Q: The target is a bacterial putative SnoaL-like aldol condensation-catalyzing enzyme.

Target sequence: MAIDENKRTAVDFFERTFNQKDPEGAAAAYLGDHYIQHNPRAADGAEGFVAFINANRERAPQTRVEIKRAVAEGDHVVLHNRFIRPGVPDLATIDIFRLEQGKIVEHWDVIQEVPEAAANANTMF

Starting nanobody, numbered sequentially rather than by an antibody scheme: QVQLQESGGGLVQAGGSLRLSCAVSGITVSDYTMYWYRQAPGKQRELVAIILRKGKTIYADSAKGRFTISRDNTKNTVYLQMDNLKPEDTAVYYCNAERKRARYWGQGTQVTVSS

Folding the sequences together gives this model.
Amino acid sequence: MAIDENKRTAVDFFERTFNQKDPEGAAAAYLGDHYIQHNPRAADGAEGFVAFINANRERAPQTRVEIKRAVAEGDHVVLHNRFIRPGVPDLATIDIFRLEQGKIVEHWDVIQEVPEAAANANTMF
Amino acid sequence: QVQLQESGGGLVQAGGSLRLSCAVSGITVSDYTMYWYRQAPGKQRELVAIILRKGKTIYADSAKGRFTISRDNTKNTVYLQMDNLKPEDTAVYYCNAERKRARYWGQGTQVTVSS
């Protein structure tokens, strides 16, 4: 199976942003010359991305991410993620990226807290 | 009318320095995110540096430690100080102003670094 460069880019962007805690470097390396944001709590562009990530880090500075699945189709990549946040509930997210010419230009997400109780033993991951 | 005019490019030997200027009219630079991009022949345009509206700076990996973006709000001008230049820095350098969906480009200034 051929390696999908778009999938690698989205994964590397996420790792640099959250695990290396370098949103500025991630924006410089991976965002295109525009960045359309669909998360209602973040603004467009590199400025909006950096501000949003840094605000989140102030609230939860030890957050890290585990990328559970990555799926690519056409110019879109979907990541299924667990955010581990010591002292507060973990998050389960779906993050969708659109790329142009190998750069990230658009983002959507869905975010849910991992509940304490579950009807099964399989986890959300 | 918004105009961005780059200057300060030229021919320089490897290891040398140049300071690029982006003189801006029609907008106030501190109200915009300001960028430097570059494009070498046959390559995609790439980011070099950003200065955010509140003054925070961001650098591409290729520029960190060698290049400094700054702005002078009284002159309405953005700068790129380029030190320890390498032949791979040879490119046309463009400044760019962005706020929300509005985006303005300069015409570019050539930087050529000889070995």

A: All structures and binding changes here are computed predictions, unconfirmed by measurement.

Q: The first mutant has T33K, K56Y and R101N. The binder's Thr33 hydrogen-bonds to target Glu47, while its Lys56 and Arg101 form salt bridges with target Glu24 and Asp44. Would these swaps leave binding unaffected?

A: No, predicted binding drops sharply, so the starting design remains the running best. The mutant has no reliable pose. Removing the positive partners of two acidic target residues may be the cause, though no single swap can be blamed.

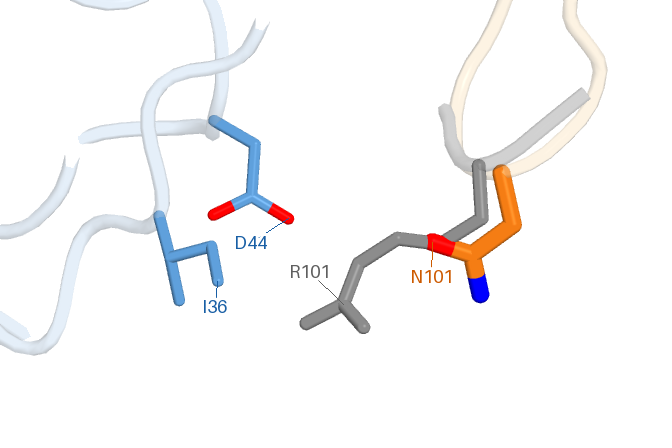
R101N is overlaid on the earlier pose near target Ile36 and Asp44, with the old side chain gray, the new one orange and target residues blue. Here and below, any dashes link polar atoms that lie close in one sampled model; the description keeps to bonds found in a majority of the models.

Q: Binder Lys56 and Ile58, in CDR2, both rest against target Glu24, and binder Arg101 pairs with target Asp44. Could K56H, I58F and R101S boost binding?

A: No, they are predicted to reduce it greatly. The new contacts are uncertain, but serine and a mostly neutral histidine are probably poor replacements in salt bridges.

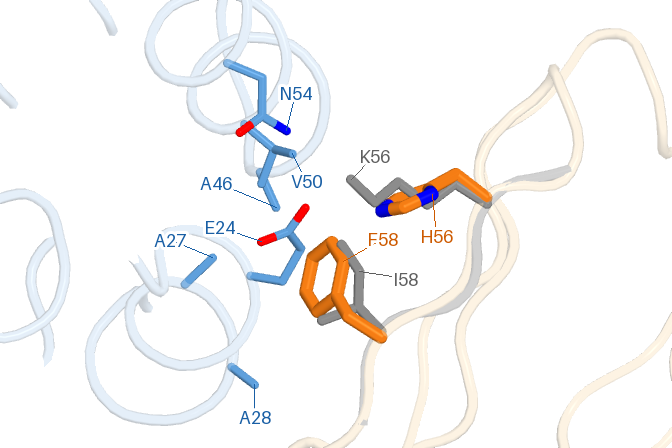
I58F and K56H are overlaid on the earlier pose near target Glu24, Ala27, Ala28 and Val50.

Q: Binder Tyr35 grazes target Ala46, and binder Leu52 lies against target Glu47. Are Y35M and L52Q, with R101K at the Asp44 salt bridge, an upgrade or a downgrade?

A: A large predicted downgrade, with no dependable pose. Lysine keeps the charge, so lost charge cannot explain this one. Its shorter reach, a polar residue at 52 or the change at 35 could each contribute.

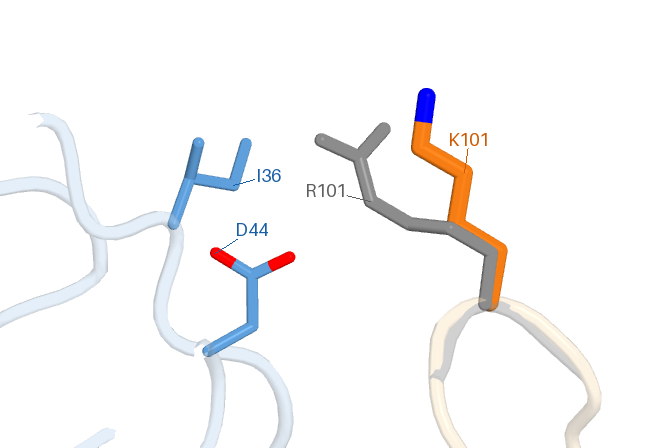
R101K is overlaid on the earlier pose beside target Ile36 and Asp44.

Q: Binder Arg103 hydrogen-bonds to the backbone of target Asp33, while binder Thr33 and Arg101 engage target Glu47 and Asp44. What is the expected effect of T33N, R101H and R103Y?

A: They are expected to diminish binding severely. The mutant cannot be placed with confidence, but taking two arginines out of CDR3 plausibly weakens its attraction to this acidic surface.

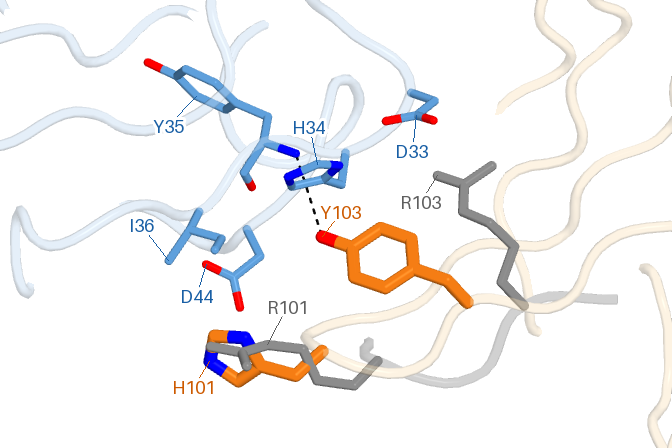
R101H and R103Y appear with target Asp33, His34, Ile36 and Asp44.

Q: Binder Ile50, in CDR2, only brushes target Ala46. Is it true that I50W would leave binding unchanged?

A: No, modelled binding falls steeply, and no convincing pose emerges. Tryptophan is much bulkier than isoleucine and may not fit among the present neighbours.

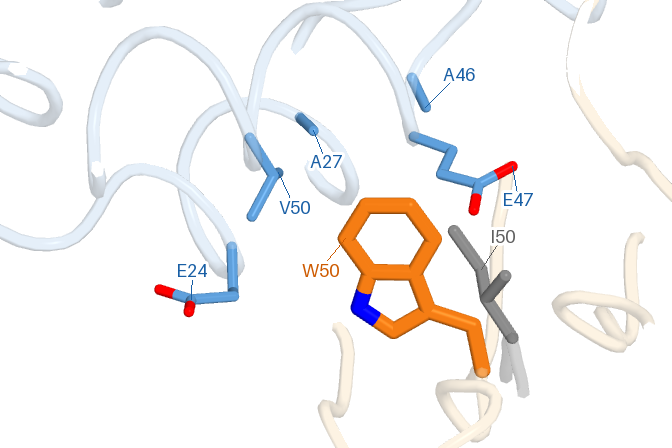
I50W is shown with target Glu24, Ala27, Ala46, Glu47 and Val50.

Q: Could Y35L, L52N and Y59F strengthen binding? The binder's Tyr35 and Tyr59 lightly touch target Ala46 and Ala28, respectively, and its Leu52 meets target Glu47.

A: No, the prediction is much weaker binding, without a trustworthy pose. This is another mutant that makes position 52 polar, which may be unfavorable, although both also change Tyr35.

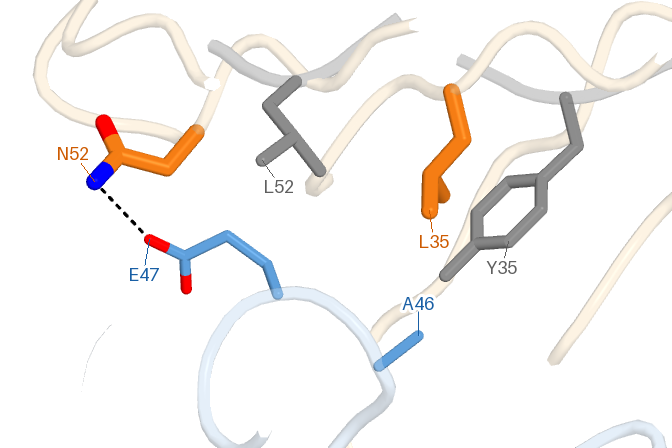
Y35L and L52N appear beside target Ala46 and Glu47.

Q: L52F alone replaces the binder leucine that lies against target Glu47. Is that an upgrade or a downgrade?

A: A predicted upgrade, and it becomes the running best. The pose shifts, and Phe52 contacts target Ala46 and Val50 as well as Glu47. Its broad, nonpolar ring probably covers this stretch of helix more fully than leucine does.

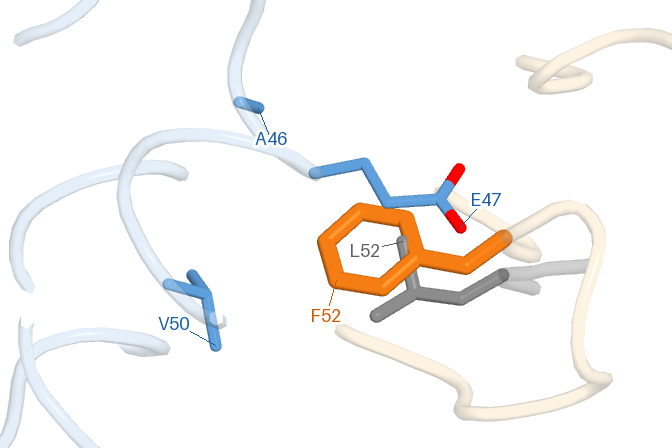
L52F is shown with target Ala46, Glu47 and Val50.

Q: With Phe52 carried forward, binder Ile50 still just grazes target Ala46. What should I expect from I50W here?

A: Expect far weaker binding than in the running best. The pose is unresolved, and if crowding is the problem, Phe52 does not relieve it.

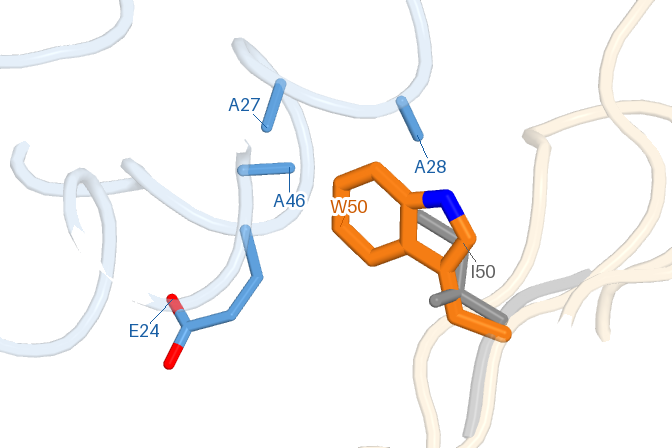
I50W appears with target Glu24, Ala27, Ala28 and Ala46.

Q: Would I50W together with K54N and T57E leave binding unaffected? Binder Ile50 and Lys54 skim target Ala46 and Glu47, and binder Thr57 has no lasting contact.

A: No, computed binding drops a long way. Trp50 does lie against target Ala27, Ala28 and Ala46, and binder Gln44 gains contact with target Gln101, while Asn54 and Glu57 hold nothing steadily. Those contacts do not explain the loss. One possibility is that a more negative CDR2 suits the acidic target poorly.

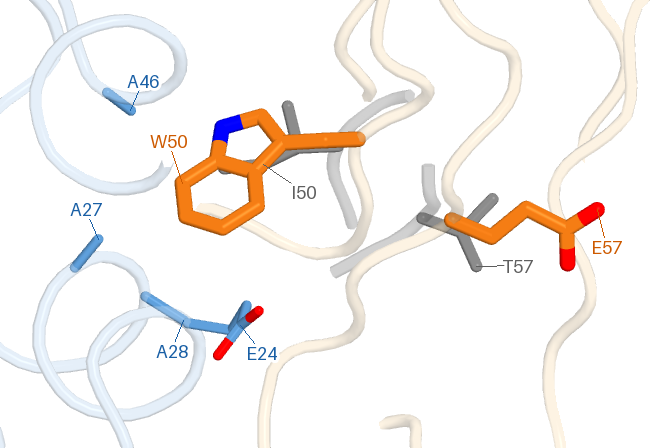
I50W and T57E are shown with target Glu24, Ala27, Ala28 and Ala46.

Q: In the running best, Arg101 and Arg103 lean on target Ile36 and His34, and Tyr59 brushes target Ala28. Could Y59H, R101Y and R103F improve binding?

A: No, they are predicted to weaken it drastically, leaving no clear pose. Aromatic rings can pack well, but they lack the arginines' charge, which may matter near target Asp33 and Asp44.

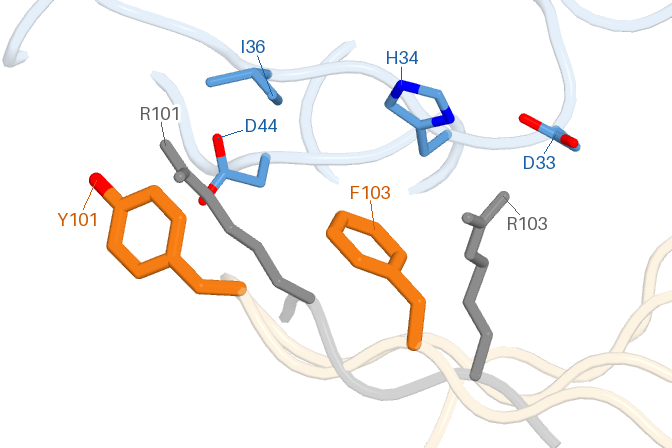
R101Y and R103F appear with target Asp33, His34, Ile36 and Asp44.

Q: Binder Thr33 hydrogen-bonds to target Glu47, while binder Tyr35 and Ile50 hardly reach target Ala46. Is the mutant with T33S, Y35S and I50W an upgrade or a downgrade?

A: An upgrade in predicted binding, so all three swaps join L52F in the running best. Ser33 keeps the hydrogen bond, Ser35 has no stable target contact, and Trp50 spreads over target Ala27, Ala28 and Ala46. Such small side chains let a large ring come close to the helices.

Every earlier Trp50 mutant retains Thr33 and Tyr35, so shrinking those residues, particularly the tyrosine, may make room for it. That is an inference, since neither serine is tried alone.

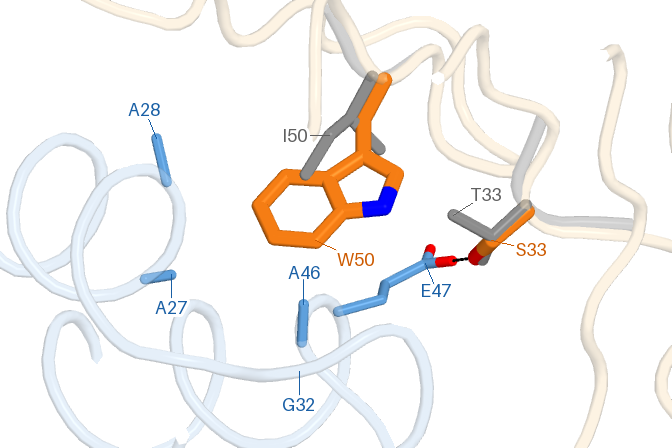
I50W and T33S are shown with target Ala27, Ala28, Ala46 and Glu47.

Q: What is the expected effect of T28I, K100G and A102V? Binder Thr28 and Ala102 make no consistent target contact, and binder Lys100 only skims target Asp44.

A: Essentially no effect is expected, and the swaps are not kept. Ile28 and Val102 find no steady partner, and Gly100 still only grazes Asp44. These side chains probably contribute little to the interface.

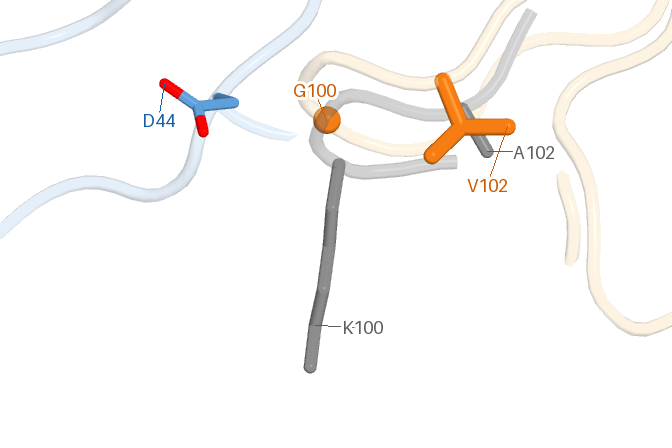
K100G and A102V appear with target Asp44.

Q: Binder Phe52 covers target Ala46, Glu47 and Val50. Is it true that F52M would make no difference?

A: No, predicted binding falls sharply, and the binder has no reliable placement. Methionine is also hydrophobic, so shape seems to matter: a flexible chain may cover this patch less well than a rigid, flat ring.

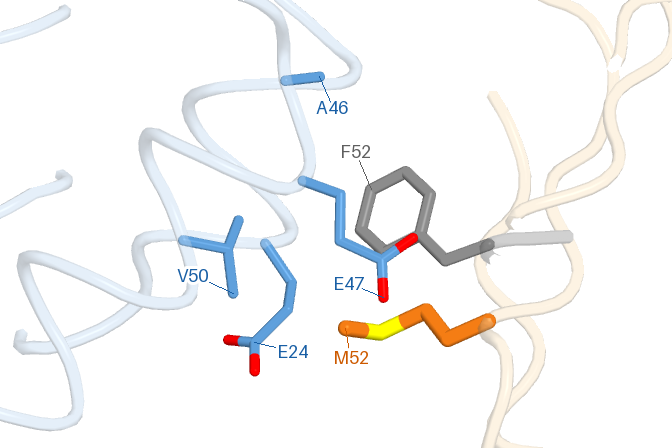
F52M is shown with target Glu24, Ala46, Glu47 and Val50.

Q: Binder Ala102 has no steady partner on the target. Could A102V alone boost binding?

A: No, modelled binding stays about level, and the running best is unchanged. Valine makes no lasting contact either, so its extra bulk apparently goes unused.

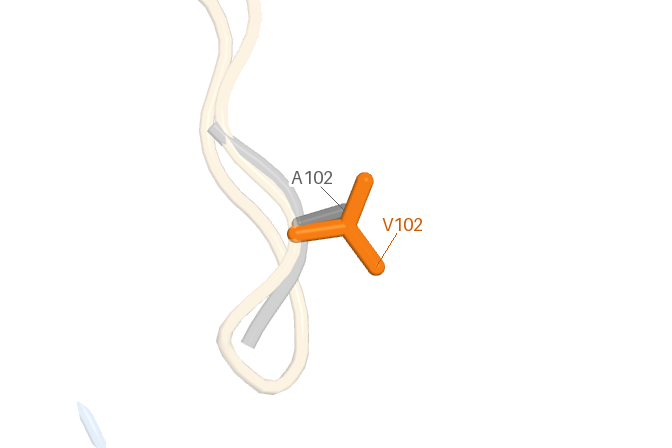
A102V is shown with no target residue near enough to draw.

Q: Binder Arg53 holds target Glu47 through packing, a backbone hydrogen bond and a salt bridge. Binder Lys56 lies against target Glu24 and pairs with its charge, and binder Lys100 brushes target Asp44. Are R53K, K56R and K100R an upgrade or a downgrade?

A: A predicted downgrade. Lys53 keeps the packing and backbone bond but loses the salt bridge, whereas Arg56 keeps its salt bridge but loses the packing. Arg100 remains marginal, and binder Lys54 gains a backbone hydrogen bond to target Glu47. Since every charge is preserved, side-chain length and shape are the likely issue.

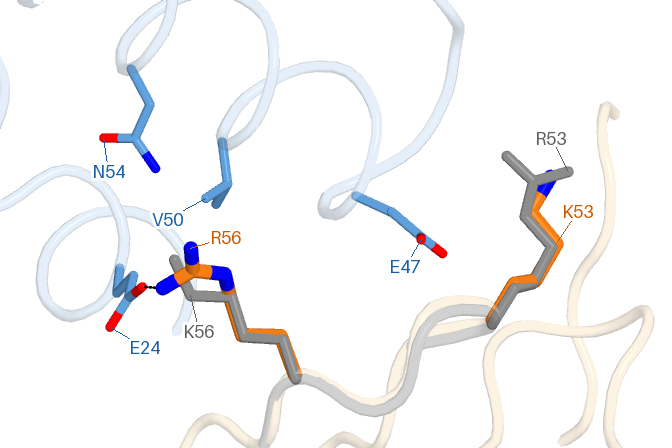
K56R and R53K appear with target Glu24, Glu47, Val50 and Asn54.

Q: Binder Ser33, Phe52 and Arg53 all meet target Glu47, with Phe52 also covering target Ala46 and Val50. What is expected of S33D, F52Y and R53L?

A: They are expected to diminish binding greatly. The binder adopts a different pose, where Tyr52 rests on target Ala28 and hydrogen-bonds to its backbone, while Asp33 and Leu53 have no stable contacts. Adding a negative charge and removing a positive one beside Glu47 probably disrupts that site. The tyrosine hydroxyl's own effect cannot be separated out.

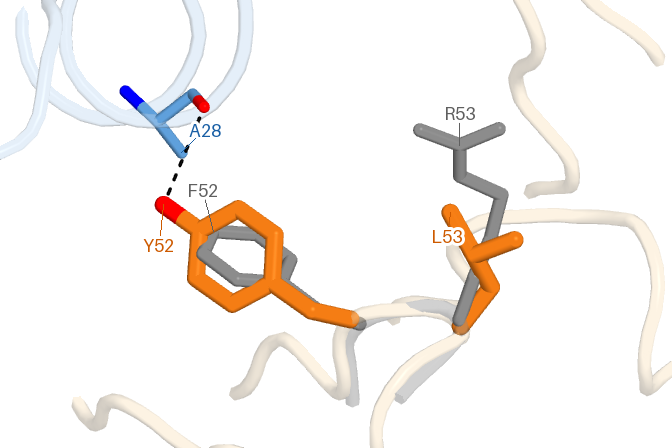
F52Y and R53L are shown near target Ala28, with the old binder overlaid on the new pose.

Q: Which design is best overall?

A: The one carrying T33S, Y35S, I50W and L52F. It is predicted to bind far better than the starting design, with moderate confidence in the modelled interface.

Its sequence is: QVQLQESGGGLVQAGGSLRLSCAVSGITVSDYSMSWYRQAPGKQRELVAWIFRKGKTIYADSAKGRFTISRDNTKNTVYLQMDNLKPEDTAVYYCNAERKRARYWGQGTQVTVSS

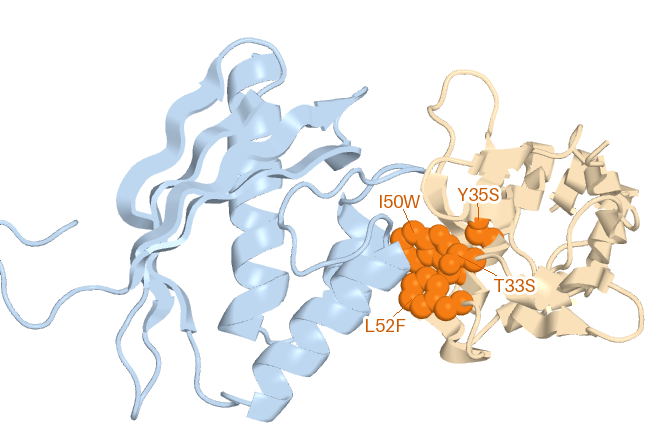
The whole final complex shows the target in pale blue and the binder in pale orange, with the T33S, Y35S, I50W and L52F side chains as orange spheres.

Q: What does this target want from a binder?

A: The predictions favor aromatic rings over the small hydrophobic residues of its helices: binder Phe52 on target Ala46 and Val50, and binder Trp50 on target Ala27, Ala28 and Ala46. Phe52 helps as a single swap, whereas Trp50 is favored only alongside serines at 33 and 35.

Around those rings, they favor positive or hydrogen-bonding partners for the target's acidic residues. Binder Arg53 and Ser33 serve Glu47, Lys56 serves Glu24, and Arg101 serves Asp44, while binder Arg103 hydrogen-bonds to target His34. Support for these comes from contacts and combined swaps, so their individual weights are uncertain. The framework adds untested contacts, including binder Tyr37 and Trp105 on target Asp33 and a salt bridge from binder Asp61 to target Arg16.

In the binder, the predictions argue against Trp50 with Thr33 and Tyr35 still in place, and against methionine at 52. More tentatively, they disfavor polar residues at 52, added negative charge, and replacing the salt-bridging arginines and lysine, even with each other. The swaps tried at binder positions 28, 100 and 102 offer no evident gain.